# Reshaping a nanobody against a sugar fermentation stimulation protein homolog

Let's begin with the surface our binder covers. It belongs to a sugar fermentation stimulation protein homolog from Bacillota, and it spans several strands and their neighboring helices and loops, mixing nonpolar side chains with exposed backbone and acidic groups.

Here is the target: MPKAEIIYNDTVPAVFICRINRFTAEVEIDGKRDMVHVKNTGRLGELLLPGASVTLQKAKGSSLGSDRGSGCESDHGSSNDSDRNPKTSRKTAYDLISVYKPGLEWVNIDSLAPNALMKQYLQNSGFYDIVQAEHTYGDSRFDFYMKRGSQRFLTEVKGCTLAWDLERGIGLFPDAPTERGVKHLKELAKASREGYLCTIAFVIQMNGIHLVFPNDQTQPEFRAALEEAVAAGVNVTCLSCQVDRDKIKIVGCIDDTDRYVRR

And here is the starting nanobody: QVQLQESGGGLVQPGGSLRLSCAASGTDISRNAMGWYRQAPGKERELVASIHVPFGPSYAESVEGRFTISRDNVKNTLYLQMNSLKPEDTAMYYCRDFRSGSWGQGTQVTVSS

In silico complex, binder last:
């Protein structure tokens, strides 16, 4: 198994209070309320509940108030931070990266983790001549392109944070309706017909979950697109992880393509 | 119609080697995930080794470092090289095409002193 893991440095515990919008939440750190960035625009409604234990990571921007705050807390425009992204100092010193859920323990909710883990997994395999992130194919961008000799590969990655059946170890995707996810499946199907070796890979950001089923209640169109992609030759893979409050590691890989093949 | 035919099993002494083959027709193994399973008497069928698209080989802990899965895309054939064989490796070995869910008929491997 190729090594793929993320260890989050500079983490602190907190208690979740409420979600303000897609990008921000209020938490309590040592009894003091603060606003934090949520690195995940998904609903997360079964995870981000008042009183839940969460893990925060100090924001990576190094100069973001974390180490220079004594005389420079607003040095990057706390007064200028209304609508200007590049020069506005971040309003939050922390990113919310994981949530404790009874029955699962820690769940990673960092939306960048699936692609970071996949990149390590592909690179550390030693299998490919080239591994390229964020590859443009026609008018589409896929998460990964790989080459081995004359074979060309395209892989799209989806993170999964929604558990459904803990006894059978099954999660659901998507958490919320996603037109982009359906579009990516259609584009993978097209590339597969053109001779690319195509895969949709689910990175499961939860303990004890090893399969991901389409969430038909949320988006029946996703299952339809997935079935069409499989008919075009796209492979379906589930990557299971071991998750702690400040660590996530790929520990297993299951090909689930045959579930979506019409017999 | 997908057909998978295993061969290369037999009787071997502990510490010996065997190479299993799975000739495939009706499917292109270069585009599919493929696997080797085994089933000992009275036990459930277990995955021993797999090779994925796009991911490289994966092995059960009990065989890692001793077994090697590979494929020849020209011959459309999957292989399992088994080295340092142990009595507990005795089983019927099956090839599986994960896309179709098809199985071969199996080939017996017996490791006996």
């Amino acid at each position: 198994m190729p090594k793929a893991e993320i260890i989050y440095n500079d983490t602190v515990p907190a208690v979740f209070i409420c979600r303000i919008n897609r990008f921000t939440a209020e938490v309590e750190i040592d009894g003091k309320r603060d606003m934090v960035h949520v690195k995940n625009t998904g609903r997360l409604g079964e995870l981000l509940l008042p009183g839940a234990s969460v893990t925060l990571q100090k924001a990576k921007g190094s100069s973001l108030g974390s180490d220079r705050g004594s005389g420079c807390e607003s040095d990057h425009g706390s007064s200028n931070d209304s609508d200007r992204n590049p020069k506005t100092s971040r309003k939050t010193a922390y990113d919310l990266i994981s949530v404790y859920k009874p029955g699962l323990e820690w769940v990673n909710i960092d939306s960048l983790a699936p692609n970071a883990l996949m990149k390590q997994y592909l690179q550390n395999s030693g299998f490919y001549d080239i591994v390229q992130a964020e590859h443009t194919y026609g008018d589409s961008r896929f998460d990964f392109y790989m080459k081995r000799g004359s074979q060309r590969f395209l892989t799209e990655v989806k993170g999964c944070t929604l558990a459904w059946d803990l006894e059978r170890g099954i999660g659901l995707f998507p958490d919320a309706p996603t037109e982009r996810g359906v579009k990516h499946l259609k584009e993978l199907a097209k590339a597969s017909r053109e001779g690319y070796l195509c895969t949709i890979a689910f990175v499961i950001q939860m303990n004890g979950i090893h399969l991901v089923f389409p969430n038909d209640q949320t988006q029946p169109e996703f299952r339809a697109a997935l079935e069409e992609a499989v008919a075009a030759g796209v492979n379906v893979t589930c990557l299971s992880c071991q998750v702690d409050r400040d660590k996530i590691k790929i520990v297993g890989c299951i090909d689930d393509t045959d579930r979506y093949v019409r017999r | 119609q997908v057909q998978l035919q295993e061969s290369g099993g037999g009787l071997v002494q502990p510490g010996g080697s065997l190479r299993l083959s799975c000739a495939a027709s009706g499917t292109d193994i270069s585009r599919n995930a493929m696997g080797w399973y085994r089933q000992a008497p009275g036990k459930e069928r277990e995955l021993v080794a797999s090779i994925h698209v796009p991911f490289g080989p994966s092995y059960a802990e009990s065989v890692e470092g001793r077994f090697t899965i590979s494929r020849d895309n020209v011959k459309n054939t999957l292989y399992l090289q088994m080295n340092s064989l142990k009595p507990e490796d005795t089983a019927m070995y099956y090839c599986r095409d994960f896309r179709s869910g098809s199985w071969g008929q199996g080939t017996q491997v017996t490791v006996s002193s």

We number residues sequentially along each chain, without an antibody numbering scheme. Every structure and outcome we discuss is predicted by a model, and real binding may differ. Each round makes replacements in the running best, which is initially the starting nanobody.

## 1. Arg99Tyr

We start in the binder's CDR3. Arg99 hydrogen-bonds to the target's Asn235 and the backbone of Val230, Gly233 and Val234, and rests against Thr257. For the Arg99Tyr variant, we'd expect binding to be far weaker than the running best's.

The model cannot place it reliably. Arginine can donate hydrogen bonds in several directions, which tyrosine's lone hydroxyl presumably cannot match.

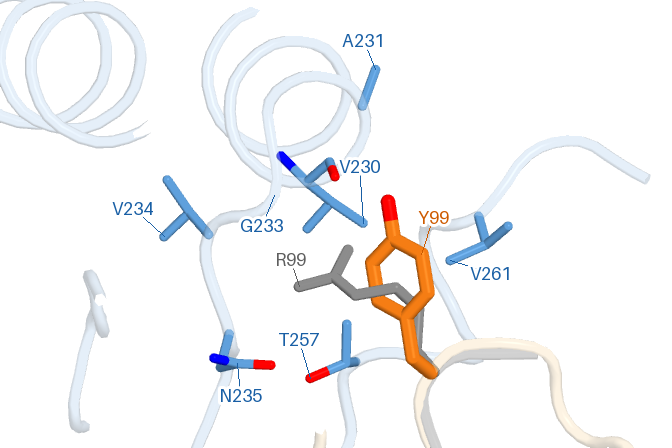
Arg99Tyr laid onto the earlier pose near Val230, Gly233, Val234 and Asn235, with the old side chain gray, the new one orange and target residues blue. Dashes in these pictures mark polar contacts in a single prediction; only those that persist from model to model count as bonds in the text.

## 2. Phe98Met

Next door, Phe98 lies against the target's Asp255. In this model, Phe98Met appears to leave the binder much worse at binding the target.

No dependable complex emerges. The lost contact alone hardly explains this, though the rigid ring may also brace CDR3 in a way flexible methionine cannot.

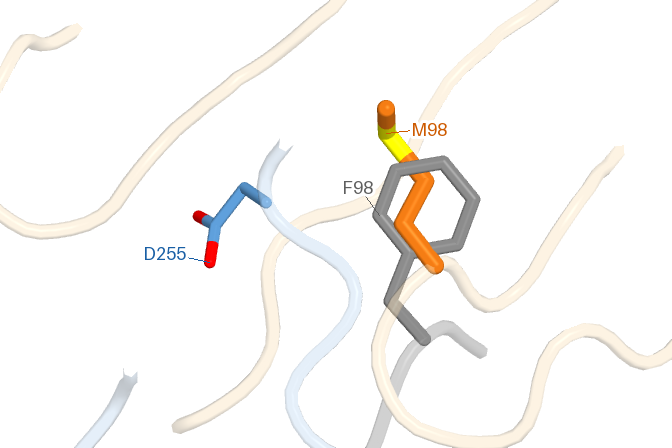
Phe98Met beside the target's Asp255.

## 3. Ser30Tyr, Ala33Glu and Gly101Asp

In CDR1, Ser30 grazes the target's Gln151 and Leu197, and Ala33 sits against Asp255. In CDR3, Gly101 brushes the target's Asp258. The short version for this trio: likely much worse binding.

The binder's position becomes uncertain. Two new negative charges near target aspartates suggest repulsion, but we cannot separate that from the added bulk at position 30.

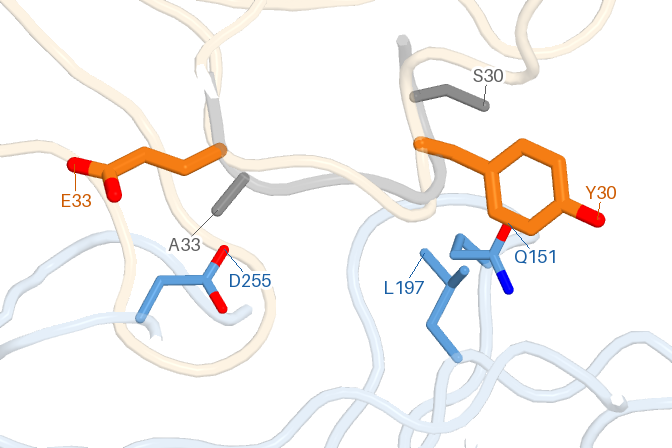
Ser30Tyr and Ala33Glu with the target's Gln151, Leu197 and Asp255.

## 4. Ser100Tyr

Ser100, in CDR3, only skims the target's Asp258 and Arg263. According to the prediction, Ser100Tyr makes the binder better at holding the target.

The tyrosine meets Val261 in a target loop, probably covering nonpolar surface that serine is too short to reach. This variant becomes the running best.

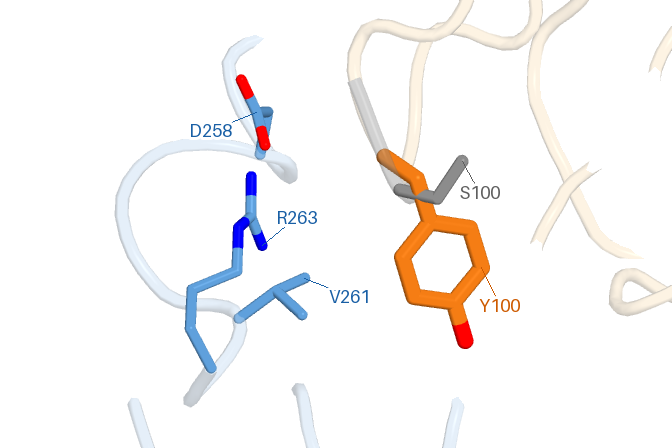
Ser100Tyr among the target's Asp258, Val261 and Arg263.

## 5. Arg31Tyr

In CDR1, Arg31 hydrogen-bonds to the target's Ser192 and the backbone of Ser192 and Tyr196. It also lies along Leu197, while its own backbone bonds to Asn235. Our computed verdict on Arg31Tyr: it seems to hurt binding badly.

We get no trustworthy placement. As at position 99, a ring is probably a poor substitute for a long donor reaching toward backbone oxygens.

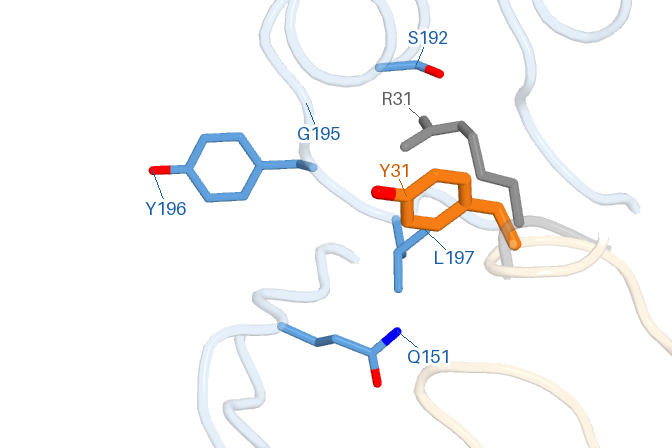
Arg31Tyr laid onto the earlier pose near the target's Ser192, Tyr196 and Leu197.

## 6. Gly56Tyr

Gly56, in CDR2, makes glancing contact with the target's Phe127 and Tyr128. The predicted binding outlook for Gly56Tyr is strongly negative.

Yet the tyrosine does settle against the target's Pro2, Ser125 and Phe127, so contacts don't explain the result. Perhaps the loop needs a backbone shape that glycine adopts most easily.

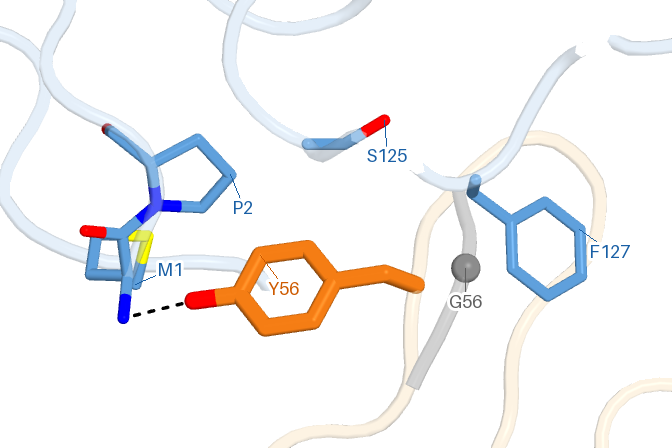
Gly56Tyr with the target's Pro2, Ser125 and Phe127.

## 7. Arg31Ser, Gly56Val and Pro57Thr

Arg31 bonds to the target's Ser192 and Tyr196, while in CDR2, Gly56 brushes Phe127 and Pro57 leans on it. For this triple variant, we'd expect binding to be far weaker than the running best's.

The model finds no convincing arrangement. Serine lacks arginine's reach, and replacing both glycine and proline could reshape CDR2. Any of these might be responsible.

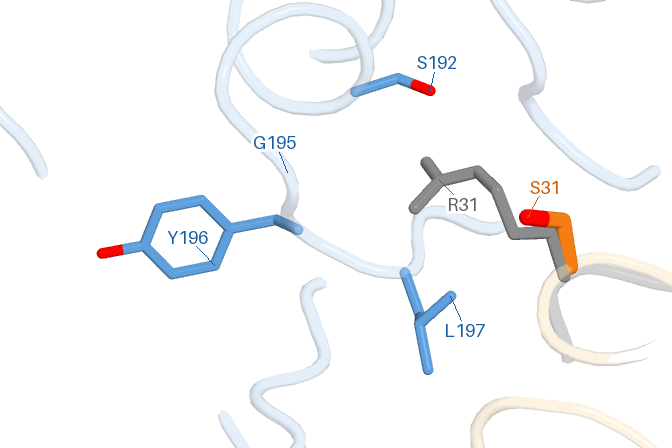
Arg31Ser laid onto the earlier pose near the target's Ser192, Gly195, Tyr196 and Leu197.

## 8. Gly56Asp

Here Gly56, at the edge of the target's Phe127 and Tyr128, is replaced on its own. In this model, Gly56Asp appears to leave the binder much worse at binding the target.

Its placement is unresolved. Aromatic, branched and acidic residues have all fared poorly here, valine only in combination, which suggests a need for glycine's small size or backbone freedom.

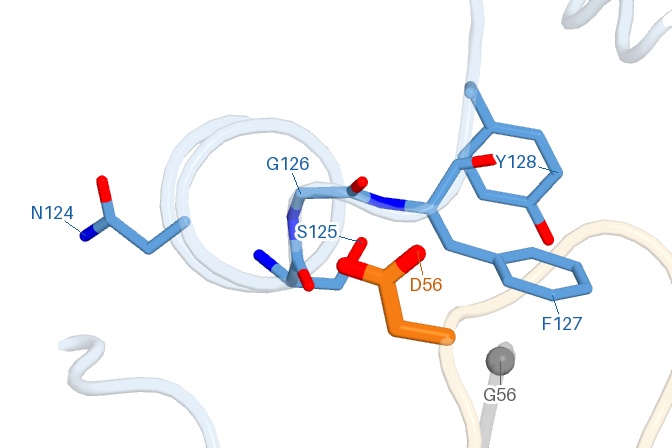
Gly56Asp laid onto the earlier pose near the target's Ser125, Phe127 and Tyr128.

## 9. Arg31Ile

Besides bonding to the target's Ser192 and Tyr196, Arg31 offers its hydrocarbon stem to Leu197. The short version for Arg31Ile: likely worse binding.

The binder adopts a different pose, with isoleucine against the target's Gln151, Phe153 and Leu197. Nonpolar contact apparently cannot make up for the missing hydrogen bonds.

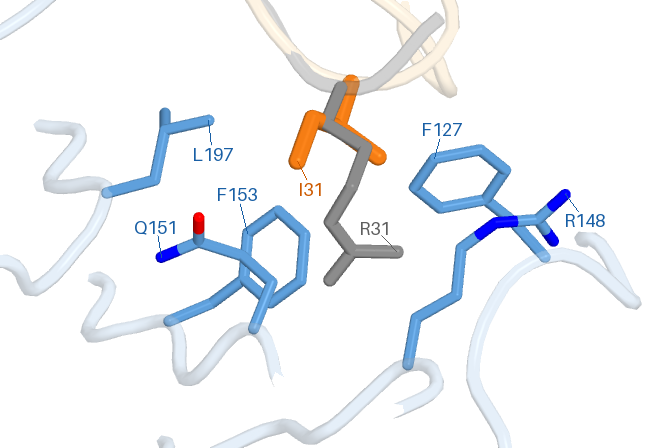
Arg31Ile near the target's Gln151, Phe153 and Leu197, with the old binder laid onto the new pose.

## 10. Asn32Ser, Arg99Met and Gly101Phe

The binder's Asn32, in CDR1, and Gly101 lightly touch the target's Asn235 and Asp258, respectively. Arg99 bonds to Asn235 and the nearby target backbone. According to the prediction, these replacements make the binder far worse at holding the target.

No reliable pose results. Methionine is long but cannot donate arginine's hydrogen bonds, a plausible cause that this combination doesn't isolate.

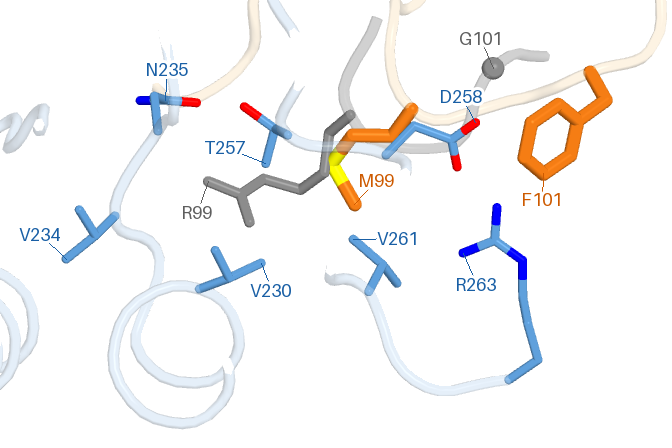
Arg99Met and Gly101Phe laid onto the earlier pose near the target's Val230, Asn235 and Asp258.

## 11. Pro54Gln, Arg99Met and Gly101Asn

Pro54, in CDR2, nestles against the target's Met146 and Thr199, and its backbone bonds to Tyr128. Arg99 holds the target backbone around Gly233, and Gly101 skims Asp258. Our computed verdict on this set: it seems to hurt binding severely.

Again the complex is ill-defined. Every variant lacking Arg99 has fared badly, although losing the proline or glycine could also contribute here.

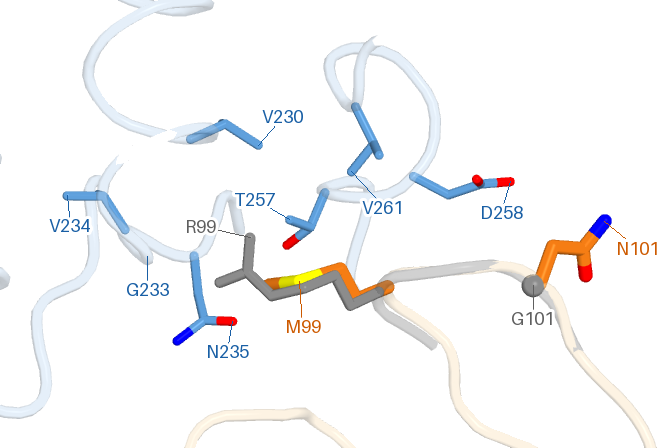
Arg99Met and Gly101Asn laid onto the earlier pose near the target's Gly233, Val234, Asn235 and Asp258.

## 12. Arg31Lys, Asn32Phe and Tyr100Leu

Arg31 reaches the target's Ser192 and Tyr196, Asn32 grazes Asn235, and the binder's Tyr100 covers Val261. The predicted binding outlook for these three replacements is strongly negative.

The model cannot settle on a placement. Lysine keeps the charge but lacks arginine's flat, branched donor group. Geometry may therefore matter, though the other two replacements cloud that inference.

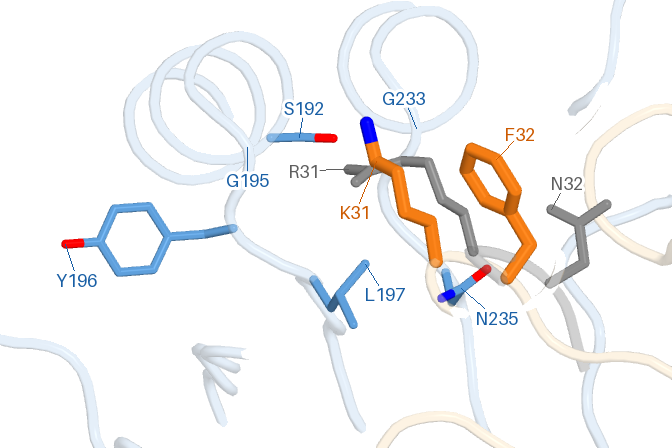
Arg31Lys and Asn32Phe with the target's Ser192, Tyr196, Leu197 and Asn235.

## 13. Val53Leu

Val53, in CDR2, sits on the target's strands against Phe153, Leu197 and Asn235, with a backbone hydrogen bond to Thr199. For the Val53Leu variant, we'd expect binding to be weaker than the running best's.

Leucine loses those contacts and bonds through its backbone to the target's Thr237, while the binder's Pro54 picks up Leu122. The site may prefer a side chain that branches close to the backbone, as valine does.

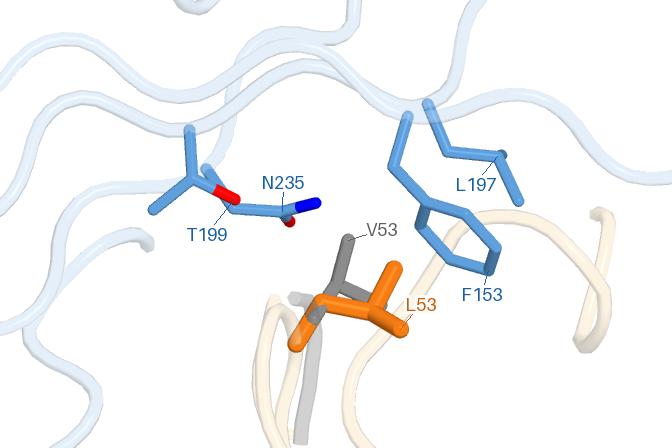
Val53Leu with the target's Phe153, Leu197, Thr199 and Asn235.

## 14. Pro54Lys

Pro54 fits against the target's Met146 and Thr199, its backbone bonded to Tyr128. In this model, Pro54Lys appears to leave the binder much worse at binding the target.

No credible pose is found. This largely nonpolar spot probably suits a compact, rigid ring better than a long polar chain, which also fits the earlier variant containing glutamine.

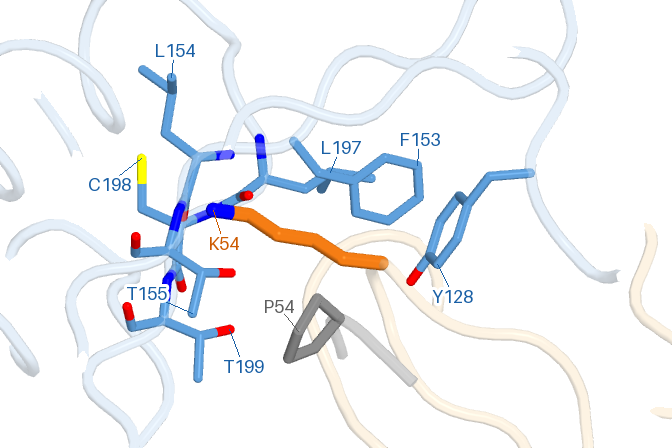
Pro54Lys laid onto the earlier pose near the target's Tyr128, Phe153 and Thr199.

## 15. His52Leu

His52, in CDR2, rests on Cys253 in a target strand. The short version for His52Leu: likely better binding.

Leucine keeps that contact and adds the target's Ile254, while the binder's Pro54 gains Phe153. A nonpolar side chain plausibly fits this patch better than histidine's polar ring. We carry Leu52 forward with Tyr100.

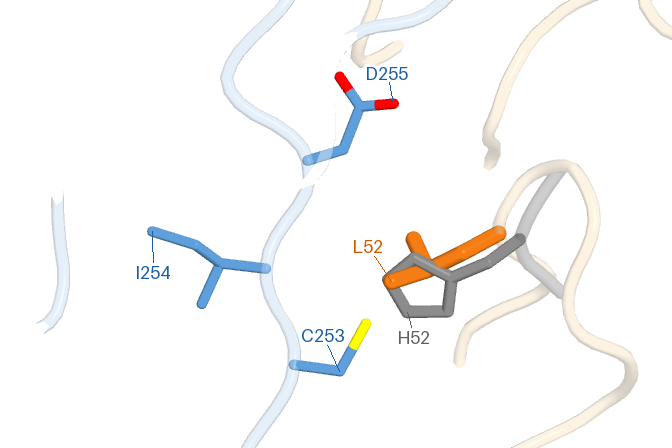
His52Leu beside the target's Cys253, Ile254 and Asp255.

## 16. Ser30Gly, Phe55Leu and Tyr100Ser

Ser30 brushes the target's Gln151 and Leu197, and Tyr100 lies on Val261. Phe55, in CDR2, fills a hollow lined by the target's Met118, Tyr121, Leu122, Thr237, Leu239 and Cys253. According to the prediction, this combination makes the binder about as good at holding the target as before.

Leu55 keeps the hollow's contacts except Leu122, Gly30 bonds through its backbone to Gln151, and Ser100 gives up Val261. The binder's Val53 adds a backbone bond to Thr237, and Pro54 trades Phe153 for Leu122 and Thr155. Gains may be offsetting the lost tyrosine. The running best stays unchanged.

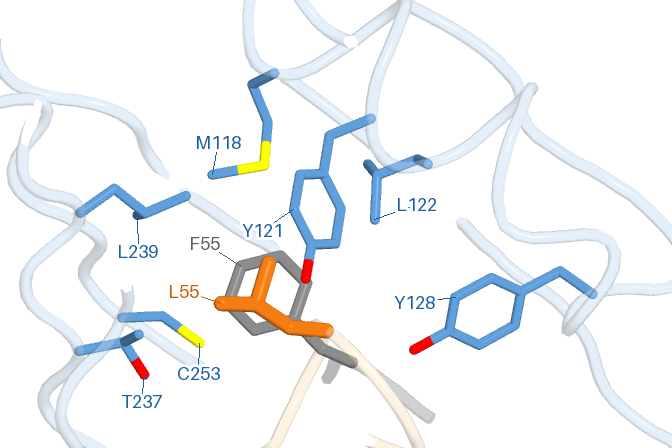
Phe55Leu among the target's Met118, Tyr121, Leu122, Leu239 and Cys253.

## 17. Ala33Ser, Val53Ile and Phe55Leu

Ala33 touches the target's Asp255. Val53 meets Asn235 and makes a backbone bond to Thr199, while Phe55 occupies the hollow by the target's Met118 and Tyr121. Our computed verdict on this trio: it seems to help binding.

Ser33 adds a hydrogen bond to Asp255. Ile53, branched like valine, contacts Phe153 and Asn235 but loses the Thr199 bond. Leu55 stays in the hollow, without Leu122 or Thr237. Elsewhere, the binder's Ser30 gains a backbone bond to Gln151, Arg31 loses its own to Asn235, and Pro54 leaves Phe153.

The serine's bond and the refitted CDR2 could both help, so no single replacement gets the credit. We keep all three.

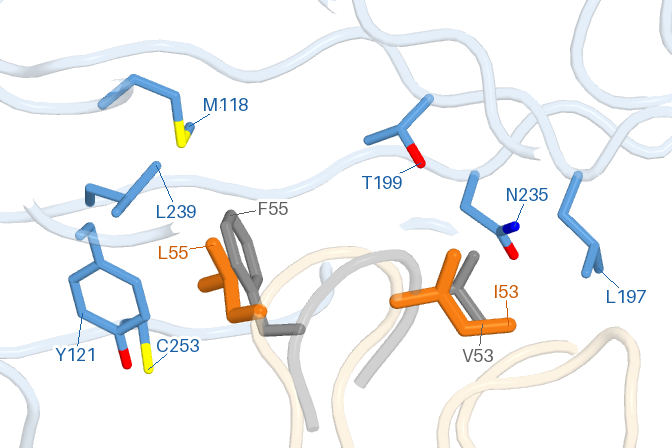
Phe55Leu and Val53Ile with the target's Met118, Tyr121, Asn235, Leu239 and Cys253.

## What this target wants

The best design overall carries Ala33Ser, His52Leu, Val53Ile, Phe55Leu and Ser100Tyr. It is predicted to bind far better than the starting nanobody, with a confidently modelled interface.

Here is its sequence: QVQLQESGGGLVQPGGSLRLSCAASGTDISRNSMGWYRQAPGKERELVASILIPLGPSYAESVEGRFTISRDNVKNTLYLQMNSLKPEDTAMYYCRDFRYGSWGQGTQVTVSS

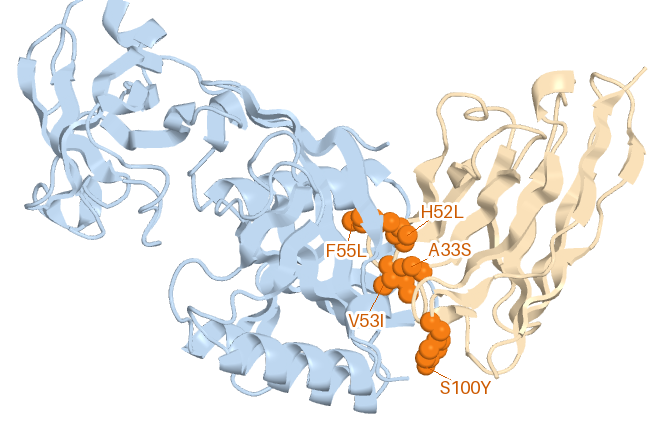
The final complex, with the target pale blue, the binder pale orange and side chains that differ from the start as orange spheres.

The predictions favor arginines at binder positions 31 and 99, donating hydrogen bonds to the target's backbone around Ser192 and Gly233. Between these anchors, they favor a nonpolar CDR2: leucine at 52 against Cys253 and Ile254, valine or isoleucine at 53, proline at 54, and leucine or phenylalanine at 55 in the hollow, followed by glycine at 56.

Around the target's Asp255, they favor a small residue at binder position 33, such as serine, and phenylalanine at 98. Tyrosine at 100 is favored for covering the target's Val261. The binder's Arg96 forms a salt bridge with Asp258, though it is never tested by replacement.

The predictions argue against replacing either anchoring arginine, adding a side chain at 56, or putting leucine at 53 or a long polar residue at 54. More tentatively, they argue against bringing negative charge near the target's Asp255 and Asp258.